Designing a nanobody against a TerB family protein

An acidic surface with exposed hydrocarbon poses a double problem for a binder. Carboxylates give up water reluctantly and need polar partners in exchange, while nonpolar side chains need a close-fitting cover. The target, a tellurite resistance TerB family protein from Paracoccus yeei, presents both across a site made of helices and loops.

Target sequence: CPEPAARQFPPHSRHDPDFLEAVCASAALVAGADGEIEDSEVDAAVKAVKANKALAQGFDQQTIDRTINTMLDRAGGGGVGRSGLRKEIMEVSKDPELAEAVILTALDVAEADGEIEPAEQKLLESLAKDMGVDLARLAA

Starting binder, a 116-residue nanobody: QVQLVESGGGLVRTGGSLRLSCAASGSIGRRSVTKWYRQAPGLQREWIATINHRGYTKYASSVEGRFTGSRENEETVYLYLNNLEPEDTAVYYCEVLNFILKESYWGQGTQVTVSS

Numbering runs sequentially along each chain, without an antibody scheme. All structures and changes in binding here come from computation, not laboratory measurement. Each trial modifies the parent, meaning the best design so far.

At the start, binder R31 in CDR1 forms salt bridges with target D108 and E111, while binder K35 pairs with target E115. CDR2 lies along target D108 to G114, and CDR3 reaches target L107, L135, A136 and A139.

Trial 1, N98T/L101F in CDR3, is predicted to diminish binding greatly. In the parent, binder N98 grazes target A139, and binder L101 rests against target A136 and A139. The variant has no reliable pose. A phenyl ring may fit poorly against these alanines, but either substitution could be responsible.

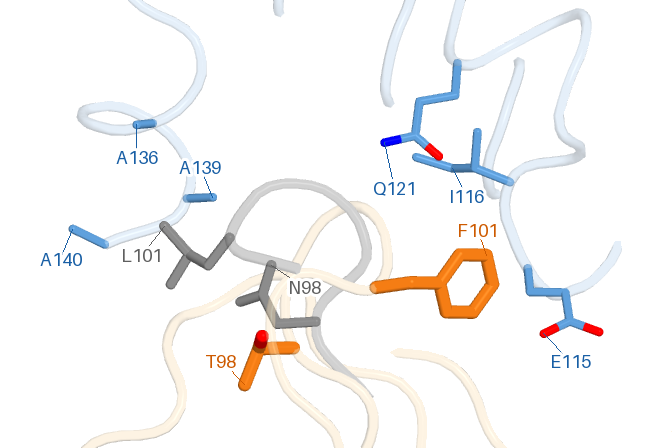
N98T/L101F is overlaid on the parent's pose near target A136 and A139, with old side chains gray, new ones orange and target residues blue. Each close-up shows one of several predicted models, with close polar atoms joined by dashes; some don't hold up in repeat predictions, and the text doesn't count them.

In trial 2, G29H/R31K in CDR1, computed binding goes down sharply. Binder G29 only skims target A139 and A140, whereas binder R31 lies against target L107 and E111 besides making its salt bridges. The model cannot place the variant with confidence. Lysine keeps the charge but lacks arginine's broad guanidinium group, which may matter, as may the added bulk at position 29.

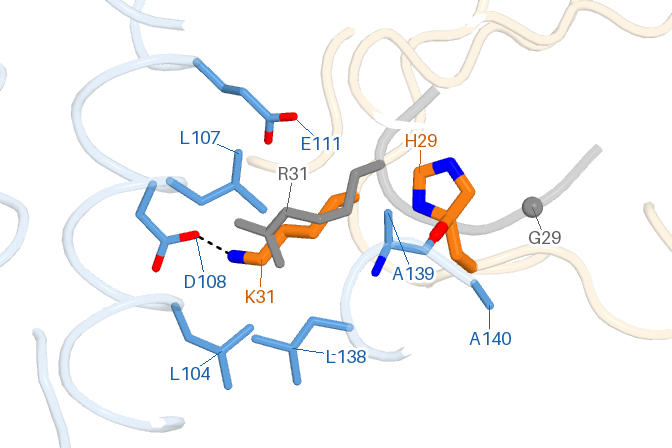
G29H/R31K is shown with target L107, D108, E111 and A139.

Trial 3, R31T/L101I, is expected to give a much weaker binder. Threonine is short and neutral, so it cannot reproduce the salt bridges to target D108 and E111. Isoleucine changes the branching of the side chain facing target A136 and A139. No dependable pose emerges, and the two effects cannot be separated.

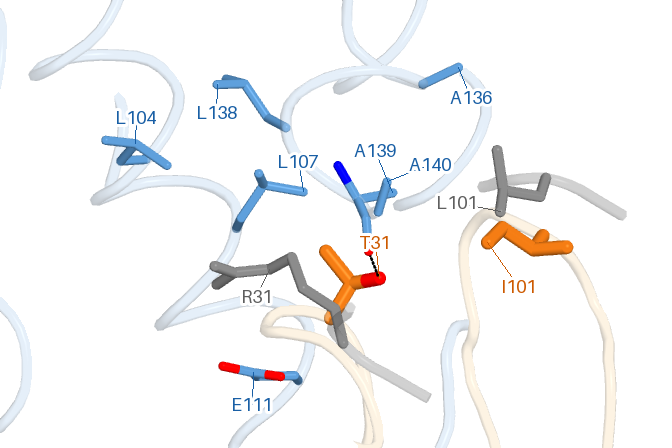
R31T/L101I is shown with target L107, E111, A136 and A139.

Trial 4, G29N/Y56L, is inferior by the score. Binder Y56 in CDR2 covers target D113 and G114 and hydrogen bonds to the D113 backbone. Leucine's side chain cannot make that bond, and asparagine restricts a backbone that glycine leaves flexible. Either might contribute, although the variant's placement is too uncertain to tell.

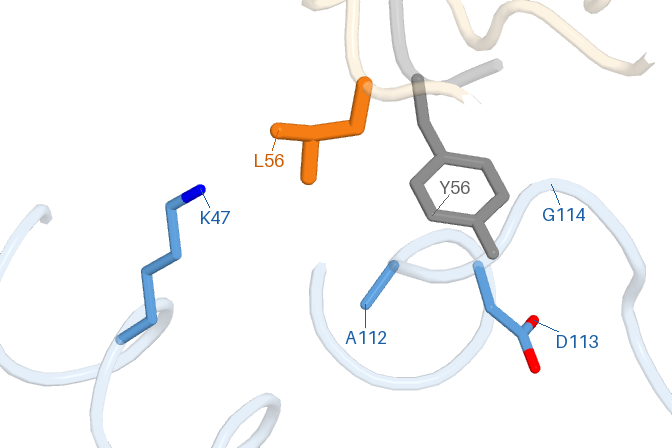
Y56L is shown with target K47, D113 and G114.

Trial 5, R54M/Y56R in CDR2, is predicted to boost binding. Binder position 54 trades a salt bridge with target D108 for a faint touch. Binder R56 gives up the tyrosine's contacts and sits near the like charge of target K47. These apparent losses do not explain the gain, but neighbors may compensate: binder N52 gains a hydrogen bond to the target A112 backbone, and binder K58 settles against target D113. The pair enters the parent.

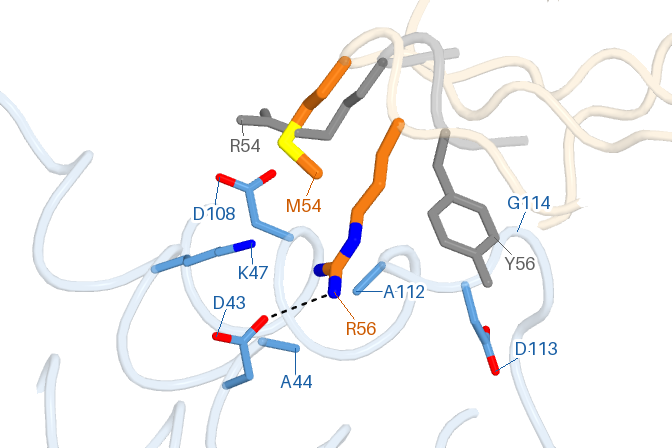
R54M/Y56R is shown with target D43, K47, D108 and D113.

With trial 6, S32L/F99L, computed binding goes up. Binder position 32 in CDR1 has no lasting target contact before or after, and binder L99 in CDR3 covers target G114, E115 and I116 as phenylalanine does. Elsewhere, binder H53 gains a hydrogen bond to target D108 and binder M54 closes against the same residue. Binder R30 and R31 lose some packing, and binder K102 loses a salt bridge with target E125. A subtle reseating of the loops may be responsible. Both substitutions are carried forward, with neither individually credited.

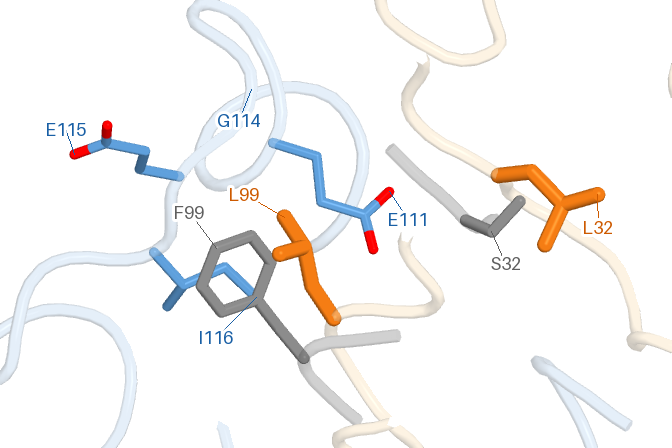
S32L/F99L is shown with target G114, E115 and I116.

Trial 7, I100Q/L101F in CDR3, is far inferior by the score. In the parent, binder I100 nestles among target L107, L135 and A139, with binder L101 alongside on target A136 and A139. The variant finds no convincing pose. An amide would probably lack hydrogen-bond partners in this nonpolar patch, though the phenylalanine is again a suspect.

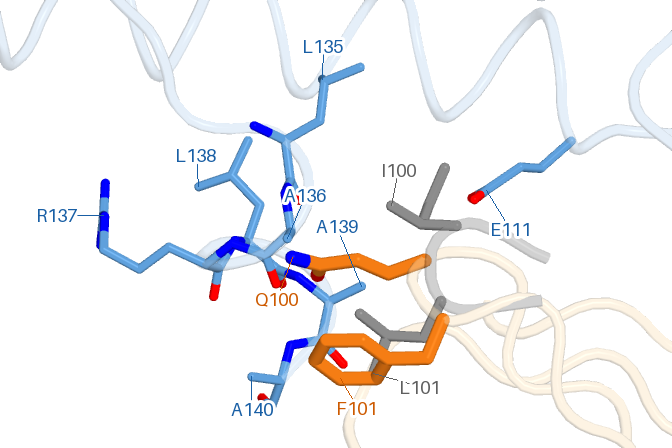
I100Q/L101F is overlaid on the parent's pose near target L135, A136 and A139.

Trial 8, V33I/I100L, is expected to yield a weaker binder. Binder position 33 in CDR1 touches target G114 with either side chain. Leucine at binder position 100 keeps target L107 and A139 but loses L135. This suggests that shape matters as well as hydrophobicity, although the extra carbon at position 33 could share the blame.

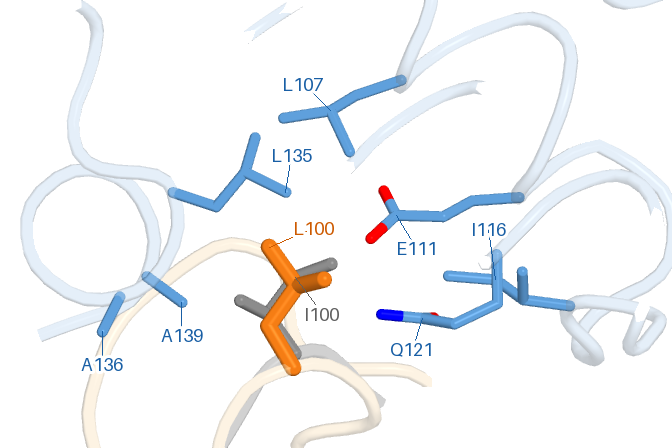
I100L is shown with target L107, L135 and A139.

In trial 9, H53P in CDR2, computed binding goes up. The histidine hydrogen bonds to target D108 and E111, while proline simply rests against E111. Binder R31 regains its packing on target E111, but binder N52 loses a hydrogen bond to that residue's backbone and binder R56 loses contact with target A112. The contacts alone do not account for the improvement; proline may hold the loop in a suitable shape. H53P joins the parent.

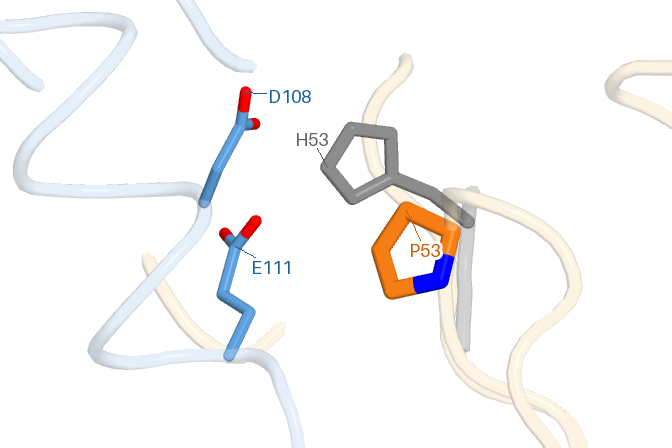
H53P is shown with target D108 and E111.

Trial 10, G29V/M54E, is predicted to diminish binding severely. Binder V29 loses the glycine's light touch on target A139 and A140. Binder E54 still lies against target D108 but now places one negative charge beside another. Despite some new packing elsewhere, binder R30 loses hydrogen bonds to the backbone of target L138 and A139, and binder R31 loses its packing on target E111. Repulsion and a displaced CDR1 are both plausible causes.

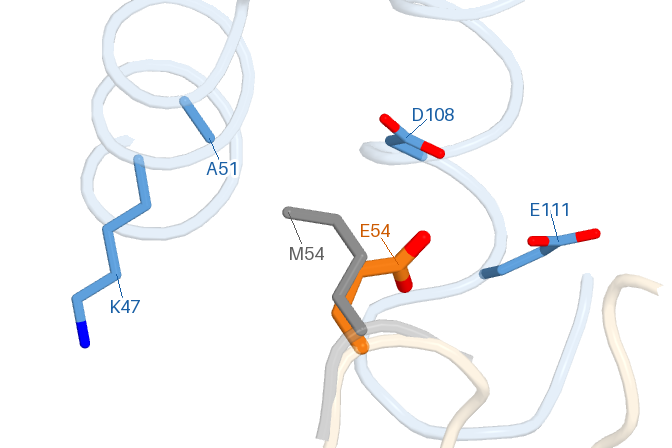
M54E is shown with target K47, D108 and E111.

Trial 11, E103L in CDR3, leaves computed binding essentially unchanged. Neither side chain makes a persistent target contact, which probably explains why removing a charge matters so little. The parent keeps E103.

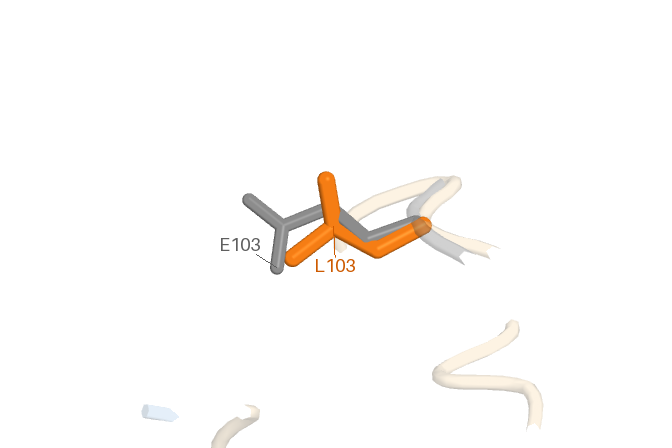
E103L is shown with no target residue close enough to draw.

For trial 12, R31M, the expectation is a far weaker binder. Methionine offers a long chain that might cover target L107, but no charge to pair with target D108 and E111. No trustworthy pose results. This lone substitution suggests that hydrophobic contact cannot stand in for the arginine.

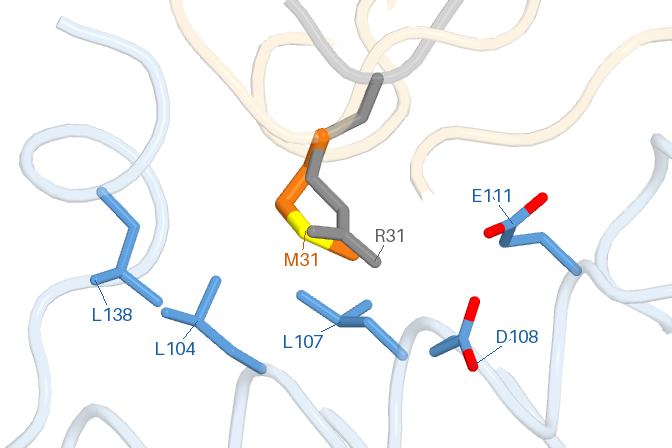
R31M is shown with target L107, D108 and E111.

Trial 13, R31K alone, sends computed binding steeply down. Binder K31 only brushes target E111, losing both salt bridges and the contact with target L107. Binder R30 picks up a salt bridge with target E111 and rearranges its bonds to the target backbone, without rescuing the design. Positive charge thus seems insufficient. Arginine's reach and its multiple hydrogen-bond donors probably let it engage both carboxylates at once.

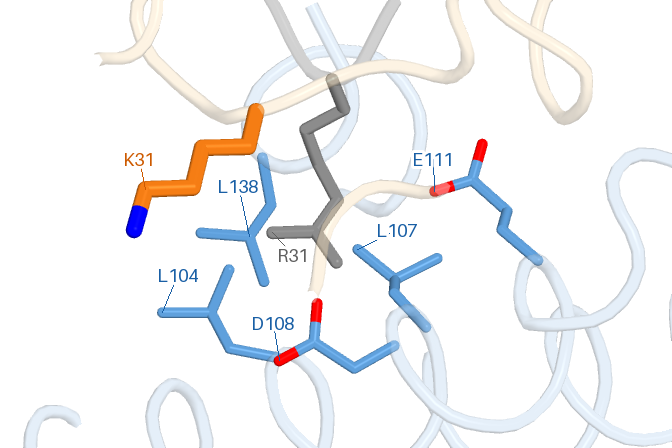
R31K is shown with target L107, D108 and E111.

Trial 14, I100G, is greatly inferior by the score. Glycine removes the side chain that sits among target L107, L135 and A139, and the variant cannot be positioned reliably. Lost hydrophobic packing is the likely cause, perhaps compounded by a looser CDR3.

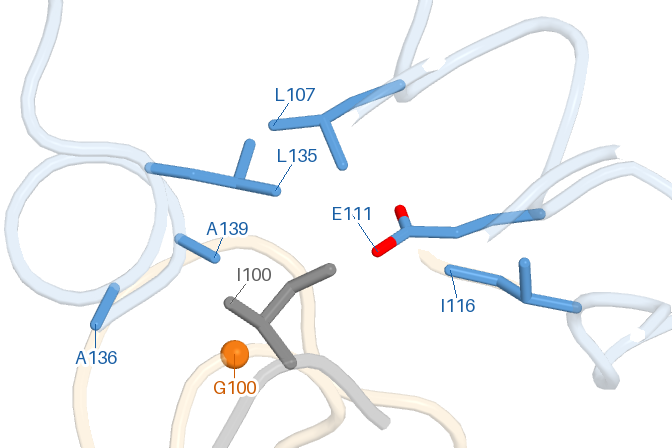
I100G is shown with target L107, L135 and A139.

Trial 15, N98Y, is predicted to diminish binding. In the current parent, binder N98 hydrogen bonds to the target A139 backbone; tyrosine instead leans on target A140. Binder R30 loses its original hydrogen bonds to target L138, A139 and A140, while it and binder R31 form new backbone pairings with A140. The ring appears to shift CDR1 into a less favorable arrangement.

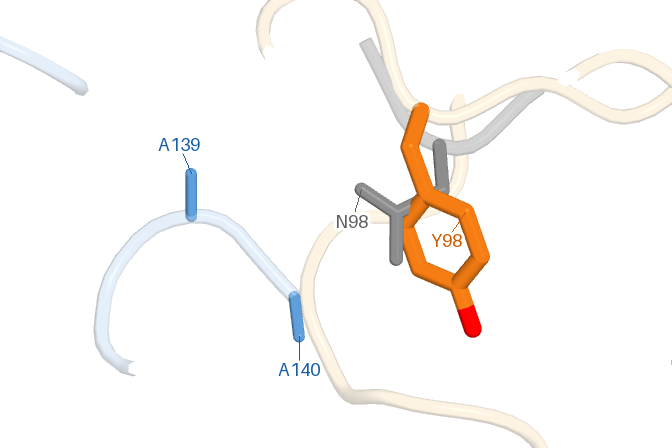
N98Y is shown with target A139 and A140.

Trial 16, R30V in CDR1, is about level by the score. Valine loses the arginine's hydrogen bonds to the backbone of target L138 and A140, but preserves the backbone-to-backbone bond with target A139 and packs against that residue. The main chain may therefore matter more here than the side chain. The parent retains R30.

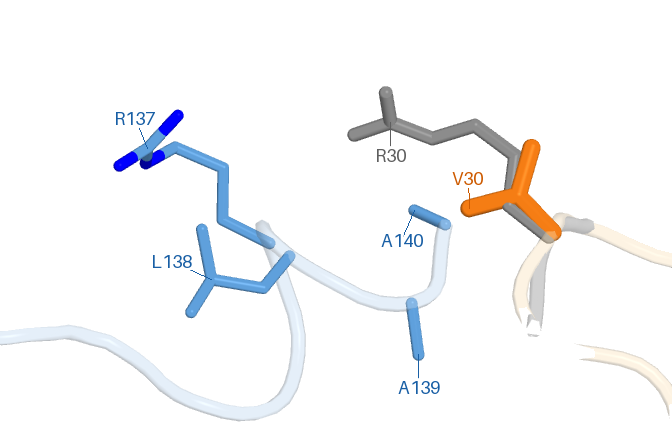
R30V is shown with target L138, A139 and A140.

The best design overall is the product of trial 9. It carries S32L/H53P/R54M/Y56R/F99L and is expected to be a much stronger binder than the starting nanobody. In its confidently modelled interface, binder R56 forms a salt bridge with target D43 while remaining near target K47.

Final sequence: QVQLVESGGGLVRTGGSLRLSCAASGSIGRRLVTKWYRQAPGLQREWIATINPMGRTKYASSVEGRFTGSRENEETVYLYLNNLEPEDTAVYYCEVLNLILKESYWGQGTQVTVSS

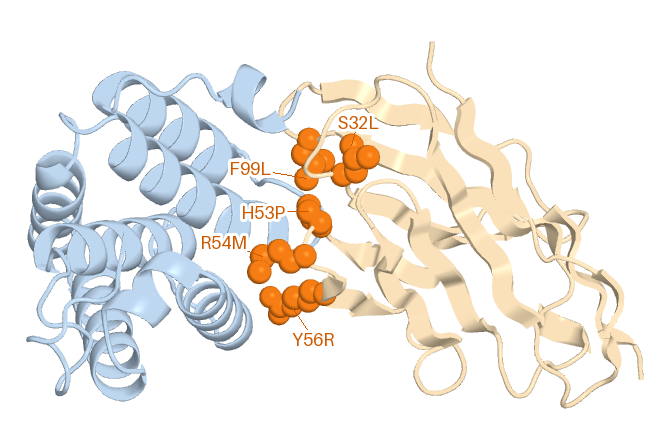
The final complex has the target in pale blue, the binder in pale orange and the substituted side chains as orange spheres.

The predictions favor two anchors on the binder: arginine at 31, spanning target D108 and E111, and isoleucine at 100, fitted against target L107, L135 and A139. Around them, they favor a small amide at binder 98 and a binder 30 backbone that can pair with target A139. In CDR2 they favor proline at 53 against target E111, and methionine at 54 together with arginine at 56. Binder K35 pairs with target E115, and binder L99 covers E115 and I116, but neither is tested alone.

The predictions argue against lysine or methionine at binder 31, glycine at 100 and tyrosine at 98. With less certainty, because the evidence comes from paired substitutions, they also discourage replacing binder G29 or L101, putting a polar or differently branched side chain at binder 100, and placing an acid beside target D108.